# Reading substitutions in a minibinder for PTS glucose transporter subunit IIA

The target is PTS glucose transporter subunit IIA from Staphylococcaceae.

Target sequence: MYSVADGEAMNIEQVNDPVFSQKMMGEGFAVKPADETVVAPVDGEIVSIFPTKHAIGIKTAEGIEVLVHMGIETVSMTKPASRVVVNDGQKVKAGDTLAIMDIEAVQSEGKDTTIIVVITNSERVESLTLDKSGQVAKAEKIGYIEI

Starting binder sequence: MRRRVLARKEELRQAYGDDPNFQRLVIFVNDLIATAQDRGSPDDSFPFRIAFLALERFRRLAQQ

Here is the predicted structure of the unmutated complex.
């Protein structure tokens, strides 16, 4: 499991949205981005690109489903939250660019830019171990998943 | 899965409709449903699956 952006990594419980912080979407982590580039946190295949460009779903070879959610409440934005540079069905490696986040657009609509990474089928995972918080680089290893 | 999501959402609305965390969750669930409907997605598509799981996780948390 790798950081999705340059920025500040934090535990999912620190996210200011109970849907994520109470783990209704599963186990995960978050990164407050310092830069617009968003990269894949895992190796896998793109299984969903949301029409509003705020979220991208990745499925690993082991069947683990990971959602990269760009910003908080960004689904309700009138402008796209990002420019997505991958396609449905595309195979990616951890560190491959997924999107260029429009940080100015997110902030102009009063939204938090924090990027949230969740394992949406967390019940299939024995554990998610996060070894790092605070300052991280995109594609930096920050933890691992045990199945 | 679509029908299961809609049925579970209504069931939980009847029990927890005034719960602020449920109200916040419903916004996410409605968006997930809309995303799947926009493409005519299969019944077992990713947005429907995660919507159902999120509703089930809420139910478990609310019963603690």
């Amino acid at each position: 499991m790798y950081s999705v952006a340059d920025g500040e990594a934090m535990n999912i419980e620190q996210v200011n949205d109970p849907v994520f912080s109470q783990k209704m979407m599963g186990e995960g982590f978050a990164v407050k981005p310092a830069d617009e580039t968003v990269v894949a946190p895992v190796d896998g295949e793109i299984v969903s690109i949301f029409p509003t460009k705020h979220a991208i779903g990745i499925k690993t070879a082991e069947g683990i489903e990971v959602l990269v959610h760009m910003g908080i409440e960004t689904v309700s934005m009138t402008k796209p939250a990002s420019r997505v540079v991958v396609n449905d069905g595309q195979k990616v490696k951890a560190g491959d660019t997924l999107a260029i986040m429009d940080i100015e657009a997110v902030q102009s609509e009063g939204k938090d830019t924090t990027i949230i990474v969740v394992i949406t089928n967390s019940e299939r995972v024995e554990s998610l171990t996060l070894d790092k918080s605070g300052q991280v680089a995109k594609a930096e290893k920050i933890g691992y998943i045990e199945i | 899965m679509r029908r299961r999501v809609l049925a579970r959402k209504e069931e939980l609305r009847q029990a927890y409709g005034d719960d602020p965390n449920f109200q916040r969750l419903v916004i996410f669930v409605n968006d997930l449903i809309a995303t799947a409907q926009d493409r005519g997605s299969p019944d077992d598509s990713f947005p429907f699956r995660i919507a159902f799981l999120a509703l089930e996780r809420f139910r478990r948390l609310a019963q603690q």

Nothing here has been measured: the structures and the effects on binding are all computed predictions.

## Design 1

True or false: would Leu32Asp/Phe46Asn/Leu61Gln cost the starting binder some of its binding?

Result: False; predicted binding is retained. Asn46 gives up phenylalanine's broad contact with target residues including Gly57, Glu65 and Leu67. Asp32 trades contact with target Phe50 for a hydrogen bond to target His54, and Gln61 bonds to the backbone of target Gln22. Gains may offset losses, or each change may matter little. The starting binder remains the template, the best design so far and the basis for the next.

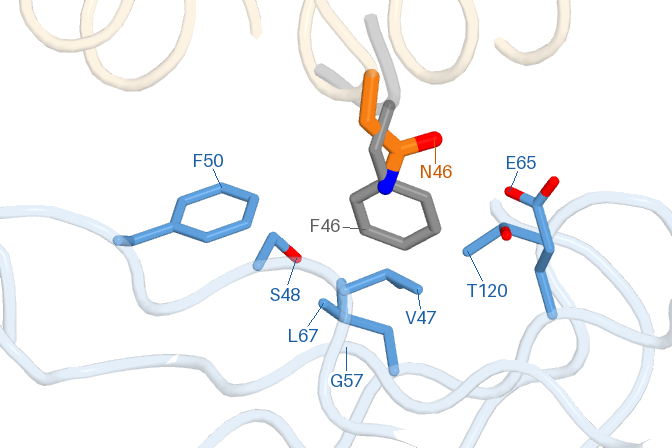
Phe46Asn near target Ser48, Gly57, Glu65 and Leu67, with the old side chain gray, the new one orange and target residues blue. Throughout, dashed lines are the polar contacts of just the one model drawn; the text follows the consensus of the predictions, so the two can differ.

## Design 2

Does Phe28Tyr raise binding?

Result: It does, in the prediction. On the binder's second helix, Phe28 lies against target Val19 and Phe20. Tyrosine keeps that hydrophobic contact and adds a hydrogen bond to target Asp17, while binder Arg24 gains a salt bridge to target Glu73. A ring with a polar tip seems to suit this greasy patch with an acidic rim. Tyr28 joins the template.

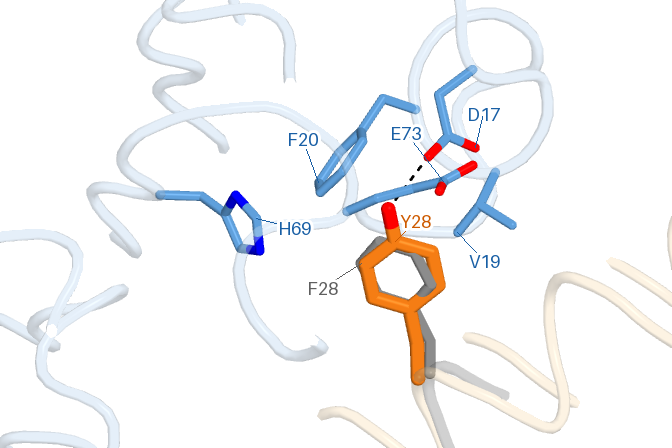
Phe28Tyr beside target Asp17, Val19 and Phe20.

## Design 3

After Arg24Lys/Tyr28Leu/Ala54Lys, does the binder attach better than before?

Result: No, it is predicted to attach far less well. The binder cannot be placed reliably, so its new contacts are unknown. In the template, Arg24 forms salt bridges with target Asp17 and Glu73, Tyr28 bonds to that same aspartate, and Ala54 grazes target Met24 and Met25. Leucine cannot supply tyrosine's hydrogen bond, and lysine may sit poorly beside the methionines, but no single substitution can be blamed. The template stays.

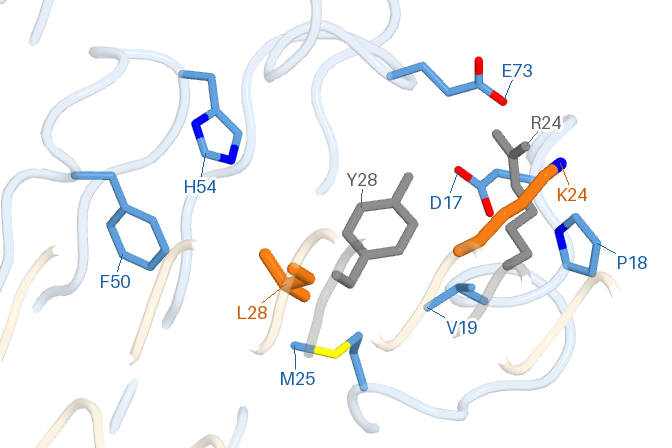
Arg24Lys/Tyr28Leu with target Asp17, Pro18, Val19 and Glu73.

## Design 4

What happens to affinity when Ile50Leu is introduced?

Result: Predicted affinity holds steady. On the binder's third helix, either side chain rests against target Met25 and Thr120. A few contacts shift elsewhere, but these equally sized hydrophobic residues appear to do the same job. The template keeps Ile50.

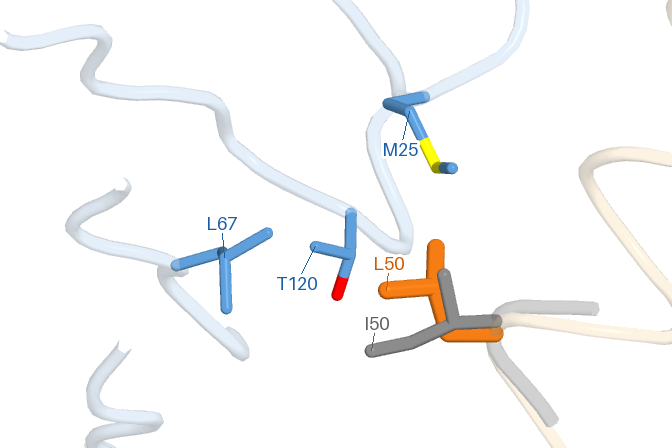
Ile50Leu among target Met25, Leu67 and Thr120.

## Design 5

Should you prioritize Pro47Glu when choosing which binders to make?

Result: Yes; predicted binding rises. Pro47, in the third helix, only brushes target Ser48, whereas glutamate forms a hydrogen bond with it. Binder Asp31 also gains a hydrogen bond to target His54, and binder Asp38 meets target Pro51. The new contacts may explain the gain, as may removing proline, which lacks the backbone hydrogen used in helical bonding. Glu47 is carried forward.

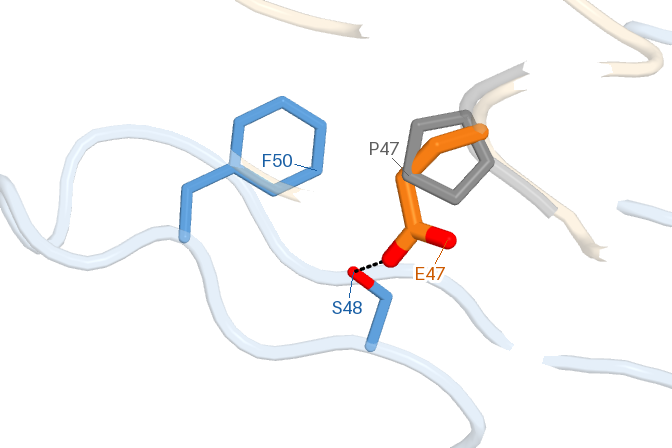
Pro47Glu next to target Ser48 and Phe50.

## Design 6

True or false: would Arg39Leu/Leu53Phe/Arg57Val cost the binder some binding?

Result: True, binding is predicted to drop. Leu39 loses arginine's salt bridge to target Asp88 and its hydrogen bond to the backbone of target Val47. Val57 still touches target Met24, but forfeits the salt bridge to target Glu123 and the backbone bonds to target Met24 and Thr120. Position 53 shifts from target Asn121 to target Met24, Met25 and Gly26. Added hydrophobic contact apparently fails to replace the polar links, and the template is unchanged.

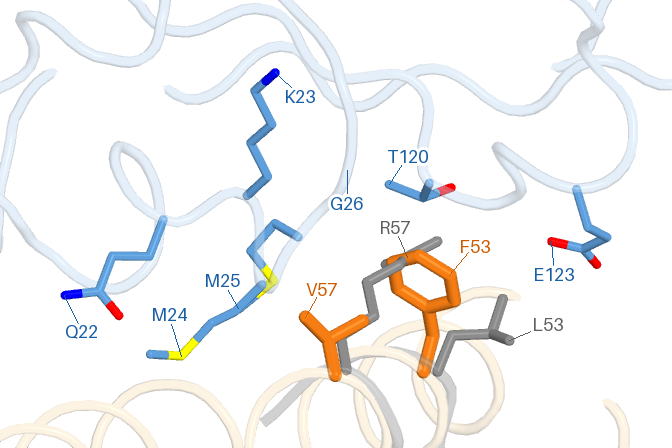
Leu53Phe/Arg57Val with target Met24, Met25, Thr120 and Glu123.

## Design 7

Does Arg49Tyr raise binding?

Result: It doesn't; computed binding is flat. Arg49, on the third helix, forms a salt bridge with target Glu65 but also lies near the positive charge of target Lys59. Tyrosine makes no lasting contact with the target. Losing an attraction and a repulsion together may leave little net effect. Arg49 stays.

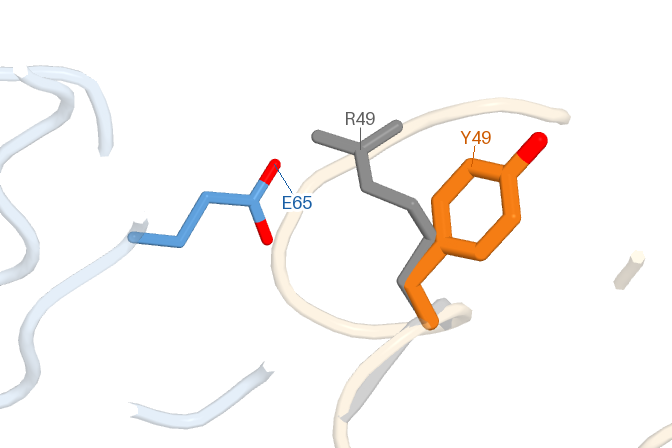
Arg49Tyr and target Glu65.

## Design 8

With Asn30Asp, does the binder attach to the target better?

Result: No, it is expected to attach about as before. Position 30 is on the second helix, but neither asparagine nor aspartate holds a contact with the target, which probably explains why the added charge matters so little. The template keeps Asn30.

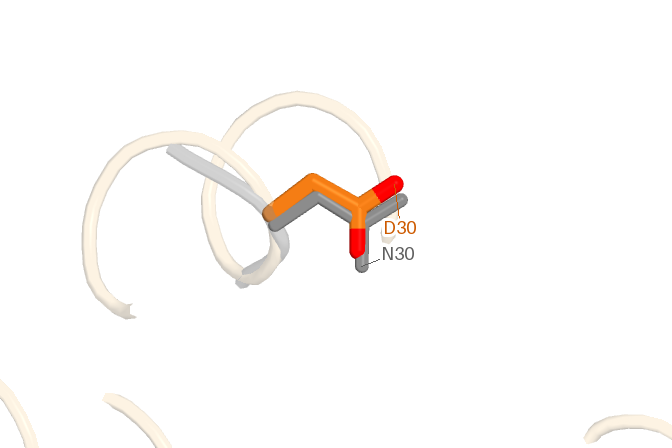
Asn30Asp, with no target residue near enough to draw.

## Design 9

What happens to affinity when the binder carries Arg57Tyr?

Result: Predicted affinity falls sharply. Tyrosine leans against target Lys23 and Met24, but the backbone hydrogen bonds to target Met24 and Thr120 disappear, along with the salt bridge to target Glu123. On the same helix, binder Ile50 and Leu53 also lose contacts. This lone substitution suggests that the site needs arginine's combination of reach, charge and hydrogen bond donors, which also fits design 6. Arg57 is kept.

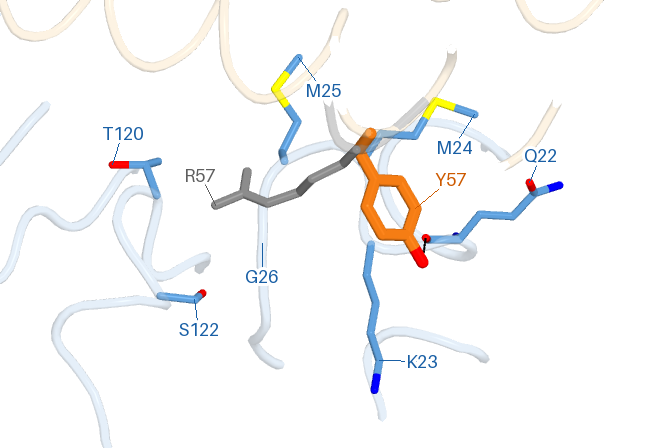
Arg57Tyr near target Lys23, Met24 and Thr120.

## Design 10

Should Glu47His move up your list of binders to make?

Result: There is no particular reason; predicted binding is essentially unchanged. Histidine preserves the hydrogen bond to target Ser48 and adds contact with target Phe50, while a few contacts elsewhere lapse. Negative charge therefore seems unnecessary here: both residues bond to the serine, and both avoid proline's constraints. The template retains Glu47.

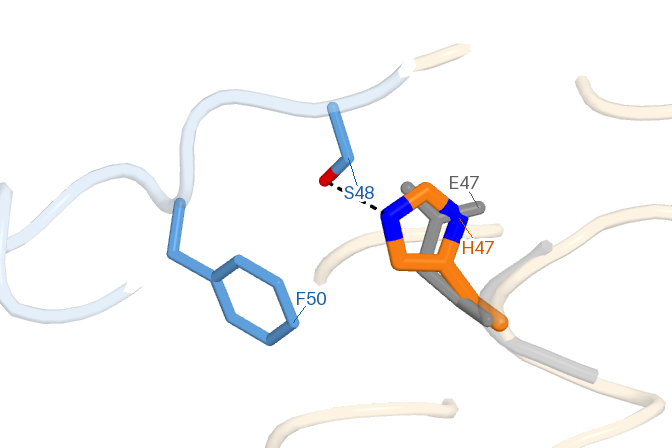
Glu47His beside target Ser48 and Phe50.

## Design 11

True or false: would Asp38Tyr weaken the binder's hold on the target?

Result: False; it is predicted to gain binding. Position 38, on the second helix, touches target Pro51 before and after, so the contacts alone do not explain the gain. Aromatic rings often stack well on proline, and tyrosine plausibly offers a better surface than a small charged group. Tyr38 enters the template.

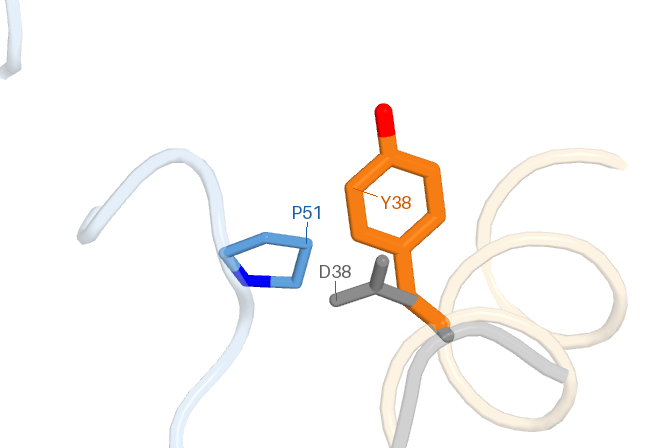
Asp38Tyr with target Pro51.

## Design 12

Does Leu61Thr increase binding?

Result: It doesn't; it lowers predicted binding. Near the end of the third helix, the template's Leu61 reaches target Met24, while threonine makes no stable contact. The longer Gln61 in design 1 still reaches the target and is tolerated in that combination, so length may matter more than hydrophobicity. Leu61 stays.

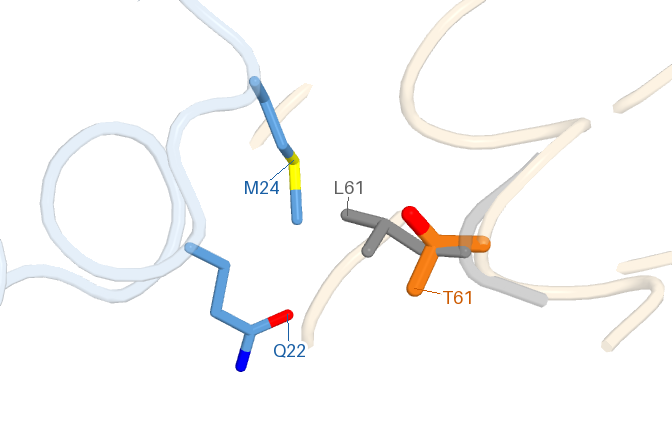
Leu61Thr near target Gln22 and Met24.

## Design 13

Can you say whether the binder attaches better after Phe46Tyr?

Result: It attaches less well in the model. The ring keeps most of its seat among target Val47, Ser48, Gly57, Glu65 and Leu67, and gains a hydrogen bond to the backbone of target Val66. One possible reading is that fitting a hydroxyl here and stripping away its water costs more than the bond returns. The template keeps Phe46.

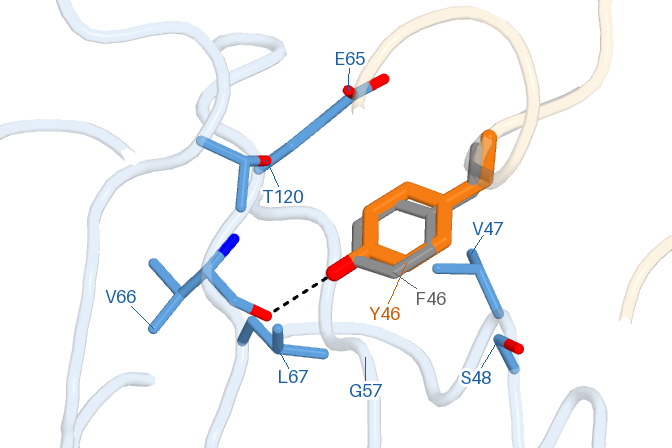
Phe46Tyr among target Gly57, Glu65, Val66 and Leu67.

## Design 14

How does affinity respond to Asp31Gln?

Result: Computed affinity stays about level. Asp31, on the second helix, touches target Phe50 and Val75 and forms a hydrogen bond with target His54. Glutamine keeps only the valine contact. The histidine bond thus appears to contribute little, making it a less likely source of the gain in design 5. Asp31 remains.

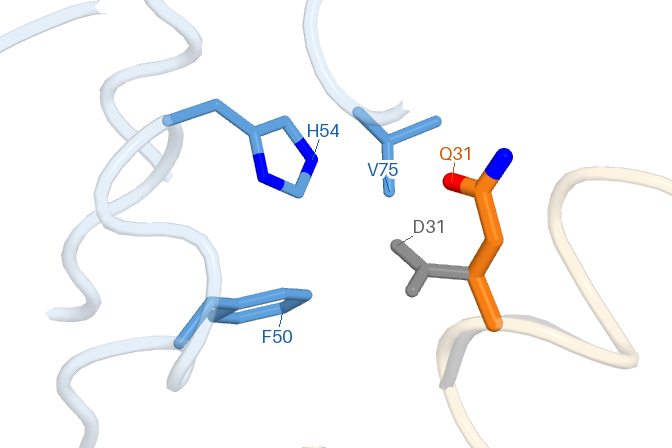
Asp31Gln with target Phe50, His54 and Val75.

## Design 15

Does Asn21Gly/Arg39Tyr/Leu61Phe deserve priority?

Result: No, deprioritize it; predicted binding falls. Gly21 loses contact with target Pro18 and may loosen the second helix. Tyr39 exchanges arginine's links to target Val47, Ser48 and Asp88 for a backbone bond to target Ile49 and contact with target Pro51. Phe61 keeps target Met24 and adds target Gln22. The lost salt bridge echoes design 6, though neither design isolates it. None of these substitutions is kept.

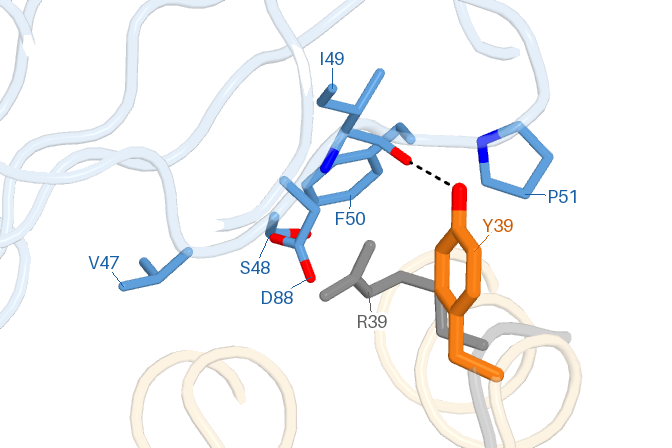
Arg39Tyr near target Val47, Ile49, Pro51 and Asp88.

## Design 16

True or false: would Phe46Leu cost the binder some binding?

Result: False; modelled binding is retained. Leucine covers less of the target, keeping only its Gly57 and Glu65 as partners. Taken with asparagine in design 1 and tyrosine in design 13, this suggests that the site accepts a smaller side chain more readily than a larger one. Extensive contact need not make a residue essential. Phe46 stays in the template.

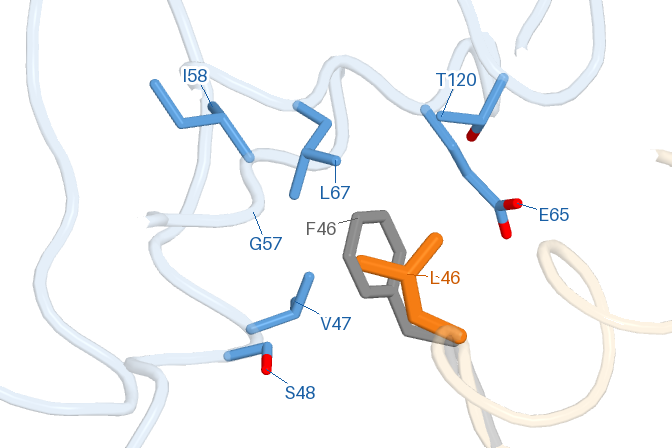
Phe46Leu beside target Gly57, Glu65 and Leu67.

## Design 17

Does Asn21Asp/Tyr28His/Ile50Ala raise binding?

Result: It does, according to the prediction. Asp21 stays against target Pro18 and adds a hydrogen bond to target Gln22. His28, another ring able to donate a hydrogen bond, preserves the link to target Asp17 and the contact with target Val19 and Phe20. Ala50 keeps target Thr120 but lets go of target Met25. The added bond may help, but the credit cannot be divided. All three substitutions pass into the template.

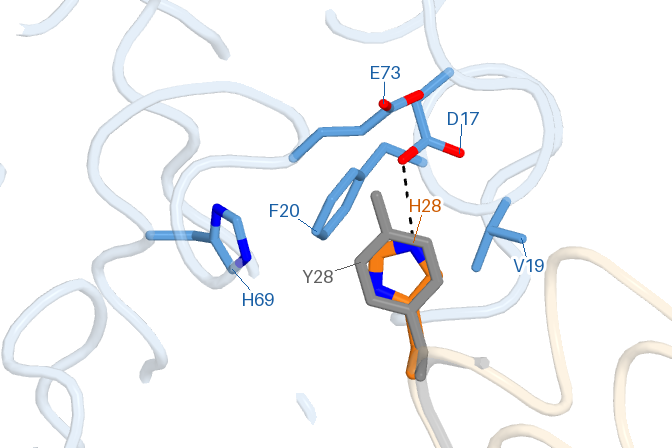
Tyr28His with target Asp17, Val19 and Phe20.

## Design 18

After Arg24Lys/Arg39Asn/Ala54Val, does the binder attach better?

Result: No, it is predicted to attach less well. Despite its positive charge, Lys24 loses the salt bridges to target Asp17 and Glu73 and touches only target Pro18. Asn39 bonds to the backbone of target Ile49 but gives up the salt bridge to target Asp88. Val54 settles against target Met25. The missing arginine contacts are a likely cause, although the effects cannot be separated. The template stands.

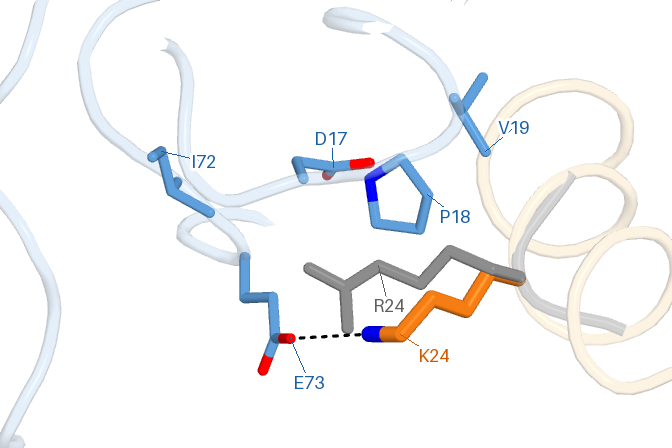
Arg24Lys near target Asp17, Pro18 and Glu73.

## What the predictions favor

The best overall is design 17, which carries Asn21Asp/Phe28His/Asp38Tyr/Pro47Glu/Ile50Ala relative to the starting binder and is predicted to bind far better.

Its sequence: MRRRVLARKEELRQAYGDDPDFQRLVIHVNDLIATAQYRGSPDDSFEFRAAFLALERFRRLAQQ

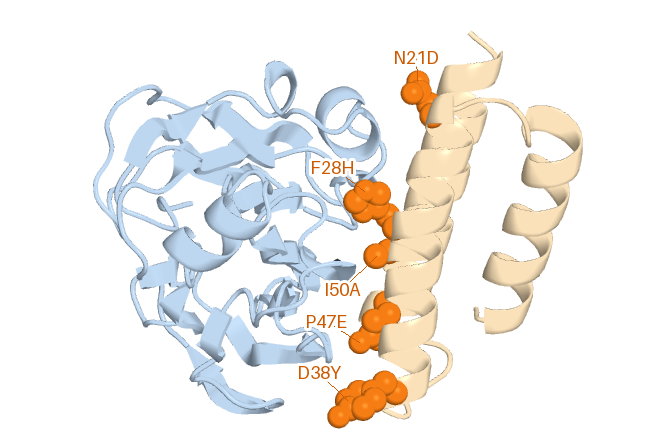
The final complex, with the target pale blue, the binder pale orange and side chains that differ from the start as orange spheres.

On the binder's second helix, the predictions favor a ring at position 28 that covers target Val19 and Phe20 while bonding to target Asp17, and tyrosine at 38 against target Pro51. They also support arginine at 24, facing target Asp17 and Glu73, arginine at 39, facing target Asp88, and aspartate at 21, facing target Gln22, although this evidence comes only from combined substitutions.

On the third helix, the clearest preference is for arginine at 57, which ties the target's backbone to its Glu123. The predictions also favor a hydrogen-bonding side chain at 47 for target Ser48, phenylalanine or leucine at 46, and a residue long enough to reach the target at 61, such as leucine. Binder positions 30, 31, 49 and 50 tolerate the alternatives tried.

The choices to avoid are tyrosine at 46 or 57, proline at 47, threonine at 61, and combinations that give up the salt bridges of binder Arg24, Arg39 or Arg57.